Single replacements in a nanobody against BolA

The target is the bacterial DNA-binding transcriptional regulator BolA.

Target sequence: MIKDKIEEKLKTEISSRFVEVINESPNHNVPDGAESHFKVTVVSDEFENLRPVQRHQLIYKVLSDEMKLIHAIAIHPFTKTEWESNNQSSSDSPDCLGGSS

Starting nanobody, numbered sequentially rather than by an antibody scheme: DVQLVESGGGLVQAGGSLRLSCAASGFTSSNAIMYWGRQAPGKGREWVSGIDLREGDIAYASSVKGRFTISRDNAKNTLYLQMNNLKPEDTALYYCARVDYDSDDLMYWGQGTQVTVSS

This is the structural model for those sequences.
Amino acid sequence: MIKDKIEEKLKTEISSRFVEVINESPNHNVPDGAESHFKVTVVSDEFENLRPVQRHQLIYKVLSDEMKLIHAIAIHPFTKTEWESNNQSSSDSPDCLGGSS
Amino acid sequence: DVQLVESGGGLVQAGGSLRLSCAASGFTSSNAIMYWGRQAPGKGREWVSGIDLREGDIAYASSVKGRFTISRDNAKNTLYLQMNNLKPEDTALYYCARVDYDSDDLMYWGQGTQVTVSS
């Protein structure tokens, strides 16, 4: 599955504290079981000295093979401190981790 | 609908220049990163250059640094890539992309514009 490949590469090639990969294809008008739209959250100390564009560059480099297989991806790269300040949630600052997605 | 449309590709001799454009429409937030990627036949997508639309931070892949310049025109919702001193290894299908890093909006790619650099 593409989801599992993305998750494995992010956990292996980035020194990450937390990785979440969500297949968001069902939220778009696509066939059932499609793997074309993803949301990715990565929490890593490797981002501490990187500006946001450099964090996206790093993730894109790690996923260069998978990028050609998918239609869309949301990338949310955080440091530990940023993750804790954002109530440990991905995009849209939901109430808690269990409410993200 | 969200849409990205690339243009400005073509055939050019080594040492030449091209300017790529990416017209963006349907987006509701300026808190985003836009970037150019490229894909040569049989290879994965290479990240080329990006710009943070809110903070103005810019980054380049080492392979293009000093030769390519990313820029934007906020009034036209358009991203540019000025490519100078082109080399045969720059031959690829070039895509622009946008990632909203504080929302659920997904990164989208356009259909791409072909750049071919002859020796």

All structures and outcomes here are computed predictions rather than measurements, and real binding may differ.

What happens with leucine in place of the nanobody's Ile51, a CDR2 residue that only grazes target Val53?

Result: Computed binding is about the same, and the starting design remains the baseline. Leucine makes no lasting contact with BolA, so the difference in branching probably matters little here.

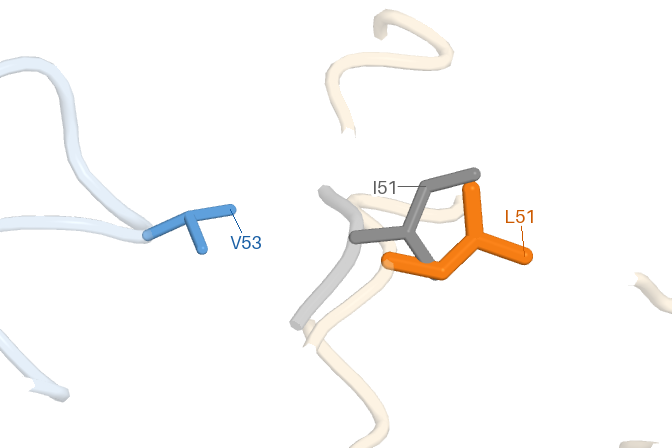
Leucine (orange) in place of Ile51 (gray), with target Val53 (blue). The close-ups each come from a single predicted structure, whose polar contacts are dashed; the description keeps to bonds found in a majority of the models.

Tyr101 in CDR3 has no stable contact with the target. What does histidine do in its place?

Result: The replacement is predicted to be tolerated, without displacing the baseline. Histidine finds no steady partner either. Elsewhere, binder Tyr60 gains a backbone hydrogen bond to target Gln57, while binder Trp109 loses its contact with target Ile70.

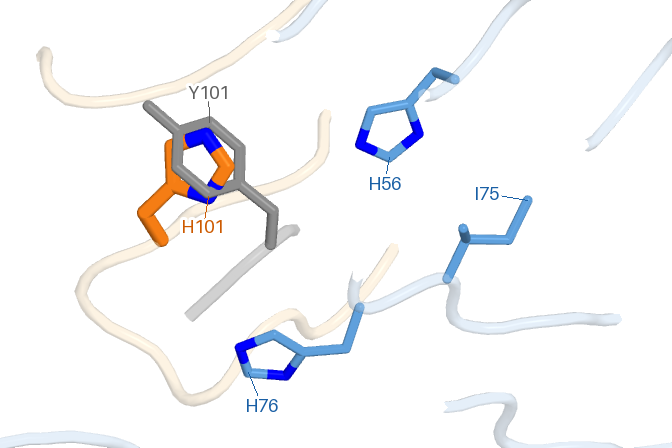
Histidine in place of Tyr101, with target His56, Ile75 and His76.

How does a mutant fare with leucine in place of Ser103, another CDR3 residue without a regular partner on BolA?

Result: The calculation is indifferent, and serine stays. Leucine does not engage the target, so its larger hydrophobic surface presumably goes unused. Binder Gln39 loses contact with target Lys68 at no evident cost.

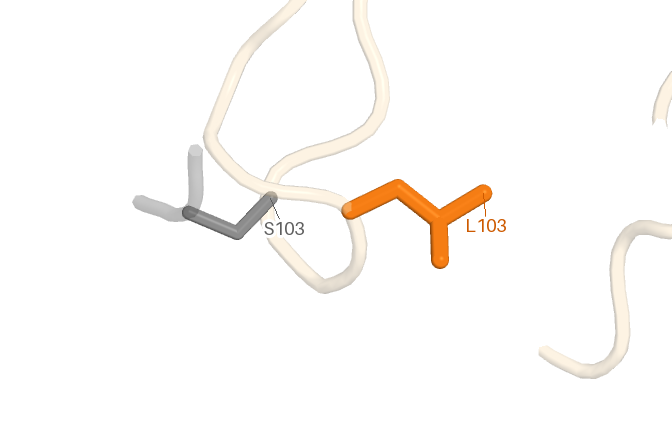
Leucine in place of Ser103, with the old binder superimposed on the new pose and no target residue near enough to draw.

Leu106 in CDR3 rests against Ala74 on a target strand. What follows from serine in its place?

Result: Computed binding hardly moves, and the baseline is unchanged. Serine only brushes target Glu24, Ala72, Ile73 and Ala74, which suggests that leucine's packing is dispensable in this design.

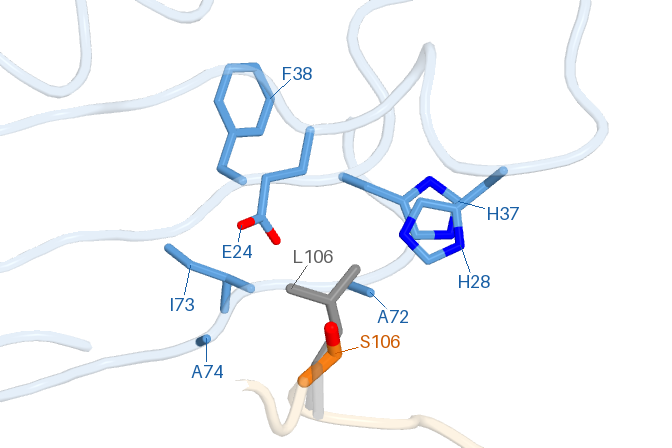
Serine in place of Leu106, with target residues including Glu24, Ala72, Ile73 and Ala74.

Ile33 in CDR1 sits against Pro52, Val53 and His56 on a target helix. What about tyrosine in its place?

Result: This mutant is disfavored by the calculation and is set aside. It cannot be placed reliably on BolA, so its contacts are unknown. The aromatic ring may be too bulky for the space beside the helix.

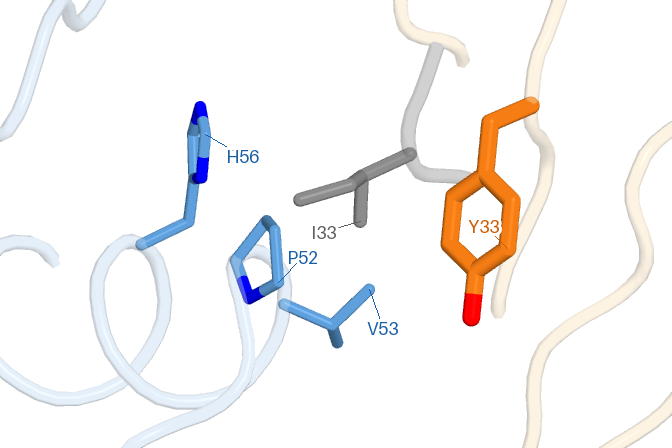
Tyrosine in place of Ile33, with target Pro52, Val53 and His56.

And what about leucine in place of Ile33, facing the same helical patch?

Result: Computed binding goes up sharply, and this mutant becomes the baseline. Leucine touches target Pro52, Val53 and His56 just as isoleucine does, so the partners alone do not explain the gain. The two side chains match in size, and moving the branch away from the backbone may allow a better fit.

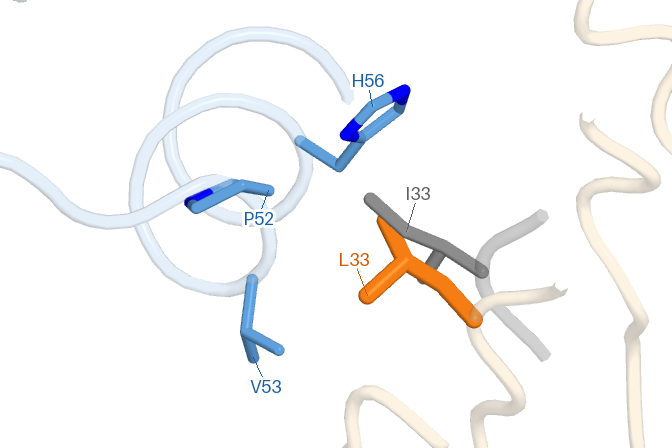
Leucine in place of Ile33, with target Pro52, Val53 and His56.

Asp57 in CDR2 lies against target Arg51 and forms a salt bridge with it. How does glutamine serve in its place?

Result: The replacement is predicted to be damaging, so aspartate is kept. Glutamine still touches Arg51, but a neutral amide cannot form a salt bridge. The charge pairing is probably what makes this contact valuable.

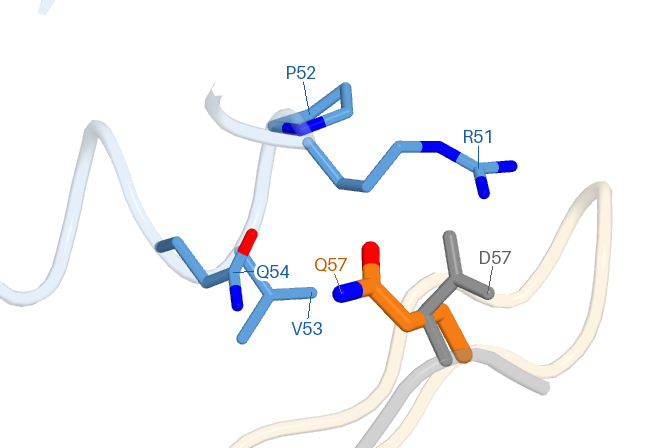
Glutamine in place of Asp57, with target Arg51, Pro52, Val53 and Gln54.

In the current baseline, Asp105 in CDR3 leans on target His76 and hydrogen bonds to it. What is the effect of threonine in its place?

Result: Computed binding goes down, and the baseline stands. Threonine gives up the His76 contacts and only skims target Ala74. Binder Leu106 now meets target His37 and Ala72, while binder Val99 leaves target His56. A side chain branched close to the backbone may push the loop into a less suitable shape.

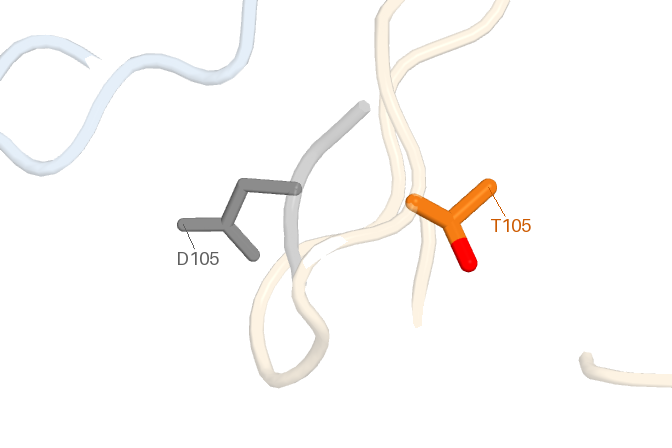
Threonine in place of Asp105, with the old binder superimposed on the new pose and no target residue near enough to draw.

Met107 in CDR3 contacts target Met67 and Ile73, and its backbone hydrogen bonds to that of Ile73. What happens with leucine in its place?

Result: The calculation disfavors leucine, and it is not adopted. The backbone bond and packing with Ile73 survive, but the Met67 contact disappears. The shorter, branched side chain probably lacks the reach this site needs.

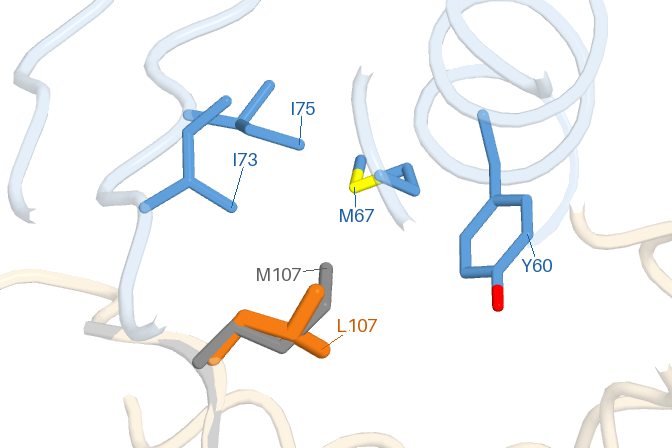
Leucine in place of Met107, with target Tyr60, Met67, Ile73 and Ile75.

How does glutamate fare in place of Met107, beside the same target Met67 and Ile73?

Result: This replacement is predicted to be advantageous and joins Leu33 in the baseline. Glutamate also loses Met67 and keeps the Ile73 interactions, but it reaches target His56, lying against it and forming a hydrogen bond. Binder Trp47 gains a hydrogen bond to His56 too, while binder Leu33 loses contact with that ring. An unbranched chain with a polar tip seems to suit the histidine.

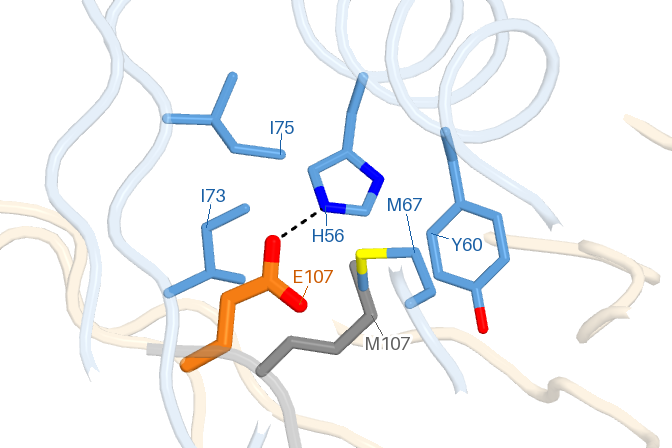
Glutamate in place of Met107, with target His56, Tyr60, Met67, Ile73 and Ile75.

Asp104 in CDR3 forms a salt bridge with target Lys39. What does glutamine do in its place?

Result: Predicted binding is essentially level, and aspartate stays. Glutamine trades the salt bridge for a contact with target Ser91. Either the new contact compensates, or this charge pair is worth less than the one at target Arg51.

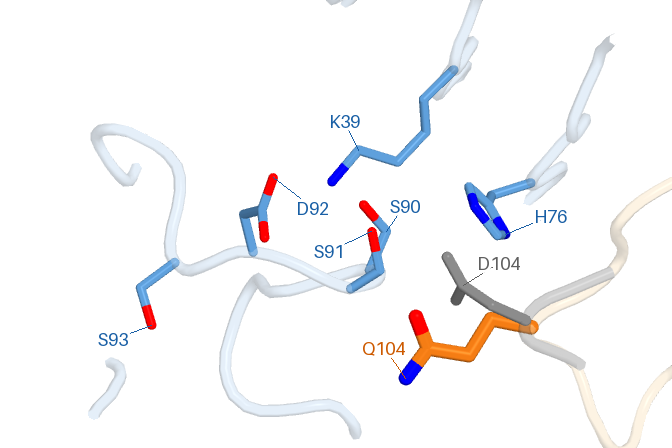
Glutamine in place of Asp104, with target residues including Lys39, His76 and Ser91.

Binder Tyr101 now lightly touches target Pro52. What follows from leucine in its place?

Result: Computed binding goes down steeply, so tyrosine is retained. Leucine makes only glancing contact with target Pro52 and His56, but the interface shifts elsewhere. Binder Leu33 settles against those same residues, and binder Tyr35 exchanges packing on His56 for a hydrogen bond to target Tyr60. Binder Arg45 loses contact with that tyrosine, and binder Trp47 loses its hydrogen bond to His56. Since histidine is tolerated at position 101 in the starting design, a ring here may help hold CDR3 in shape.

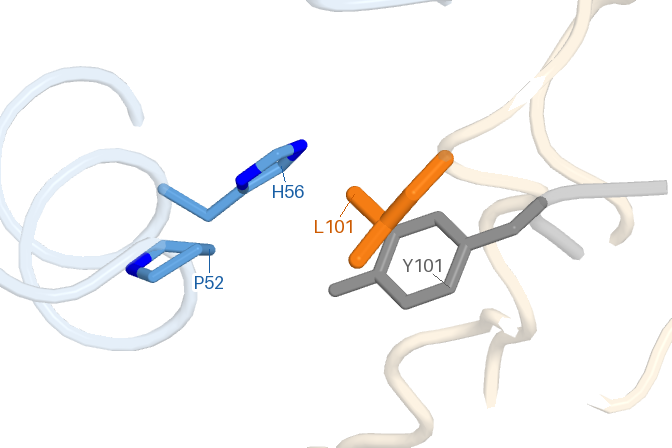
Leucine in place of Tyr101, with target Pro52 and His56.

In this baseline, binder Leu106 only skims target Ala72, Ile73 and Ala74. What about threonine in its place?

Result: The mutant is disfavored by the calculation and is dropped. Threonine still brushes Ile73 and Ala74, so the contacts offer little explanation. Its branching may suit the loop less well than serine does, although serine is tested in a different baseline.

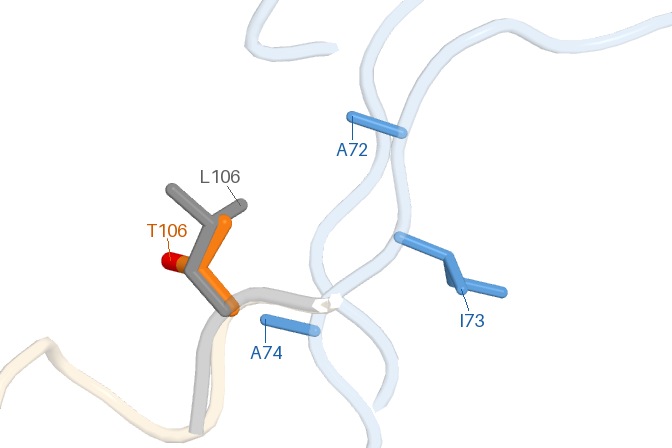
Threonine in place of Leu106, with target Ala72, Ile73 and Ala74.

Binder Leu33 now rests on target Val53. What is the effect of asparagine in its place?

Result: Asparagine is predicted to be severely damaging, and leucine stays. No dependable arrangement of the complex emerges. Asparagine resembles leucine in outline but is polar, which suggests that this patch needs hydrophobic character as well as shape.

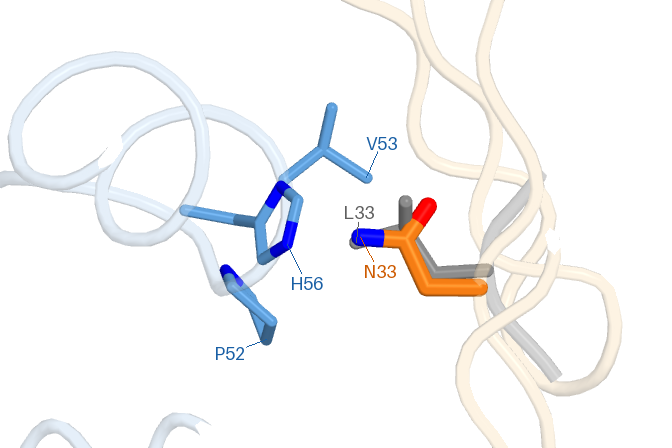
Asparagine in place of Leu33, with target Pro52, Val53 and His56.

Binder Asp105 still lies against target His76, now without the hydrogen bond. What happens with glycine in its place?

Result: The calculation favors this mutant, making it the baseline. Glycine lightly touches the target strand from Ile73 to His76. With no side chain and more backbone freedom, it may let CDR3 settle along the strand, an idea consistent with the predicted penalty for the more restrictive threonine.

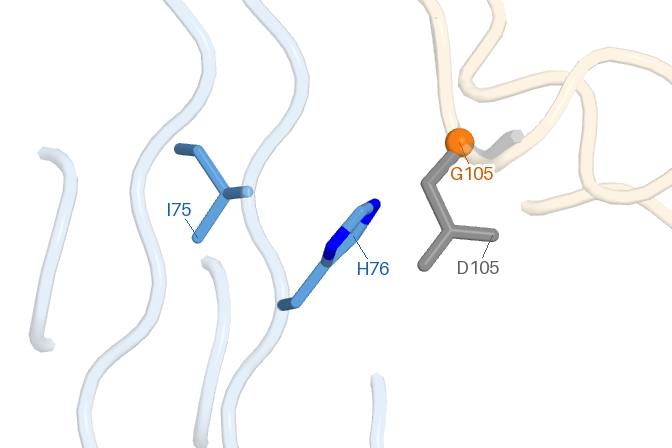
Glycine in place of Asp105, with target Ile75 and His76.

Binder Glu107 contacts target His56 and Ile73, hydrogen bonding to the first and pairing backbones with the second. How does glutamine serve in its place?

Result: It is predicted to be tolerated but brings no gain, so glutamate remains. Glutamine keeps the Ile73 interactions and loses those with His56, while binder Trp47 gains packing against that histidine. This may offset the loss, and a negative charge does not appear essential.

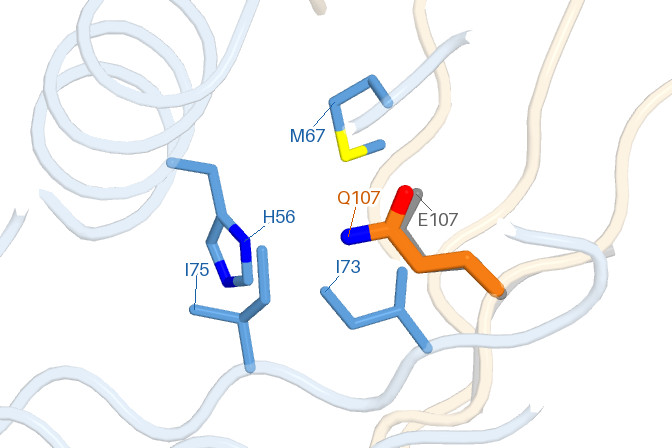
Glutamine in place of Glu107, with target His56, Met67, Ile73 and Ile75.

The best design overall has leucine in place of Ile33, glycine in place of Asp105 and glutamate in place of Met107. The calculation strongly favors it over the start and models its interface with confidence.

Final sequence: DVQLVESGGGLVQAGGSLRLSCAASGFTSSNALMYWGRQAPGKGREWVSGIDLREGDIAYASSVKGRFTISRDNAKNTLYLQMNNLKPEDTALYYCARVDYDSDGLEYWGQGTQVTVSS

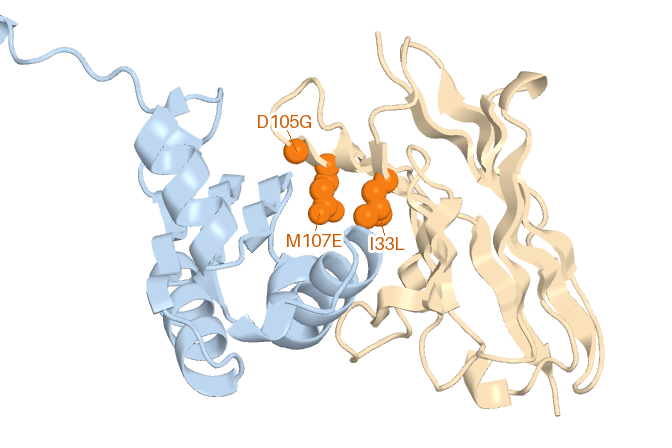
The whole final complex, with BolA in pale blue, the nanobody in pale orange and the side chains that differ from the start as orange spheres.

The predictions favor a binder that covers BolA's helical surface and pairs with the neighboring strand at Ile73. Framework residues supply much of the final interface, although none is varied here. Binder Trp47 meets target Val53, His56, Gln57 and Tyr60. Binder Arg45 lies along target Tyr60, Met67 and Lys68 and pairs backbones with Ser64, while binder Trp109 covers target Met67, Ile70, His71 and Ile73. From the CDRs, Tyr35 and Val99 add packing against target His56.

Among the binder positions varied, the predictions favor leucine at 33 against target Val53 and a negative charge at 57 opposite target Arg51. They also favor a ring at 101, glycine at 105, and a long, unbranched, polar-tipped side chain at 107, either glutamate or glutamine. Positions 51, 103 and 104 accept the replacements tried. The choices they discourage are a bulky aromatic or polar residue at 33, a neutral amide at 57, leucine at 101 or 107, and threonine at 105 or 106.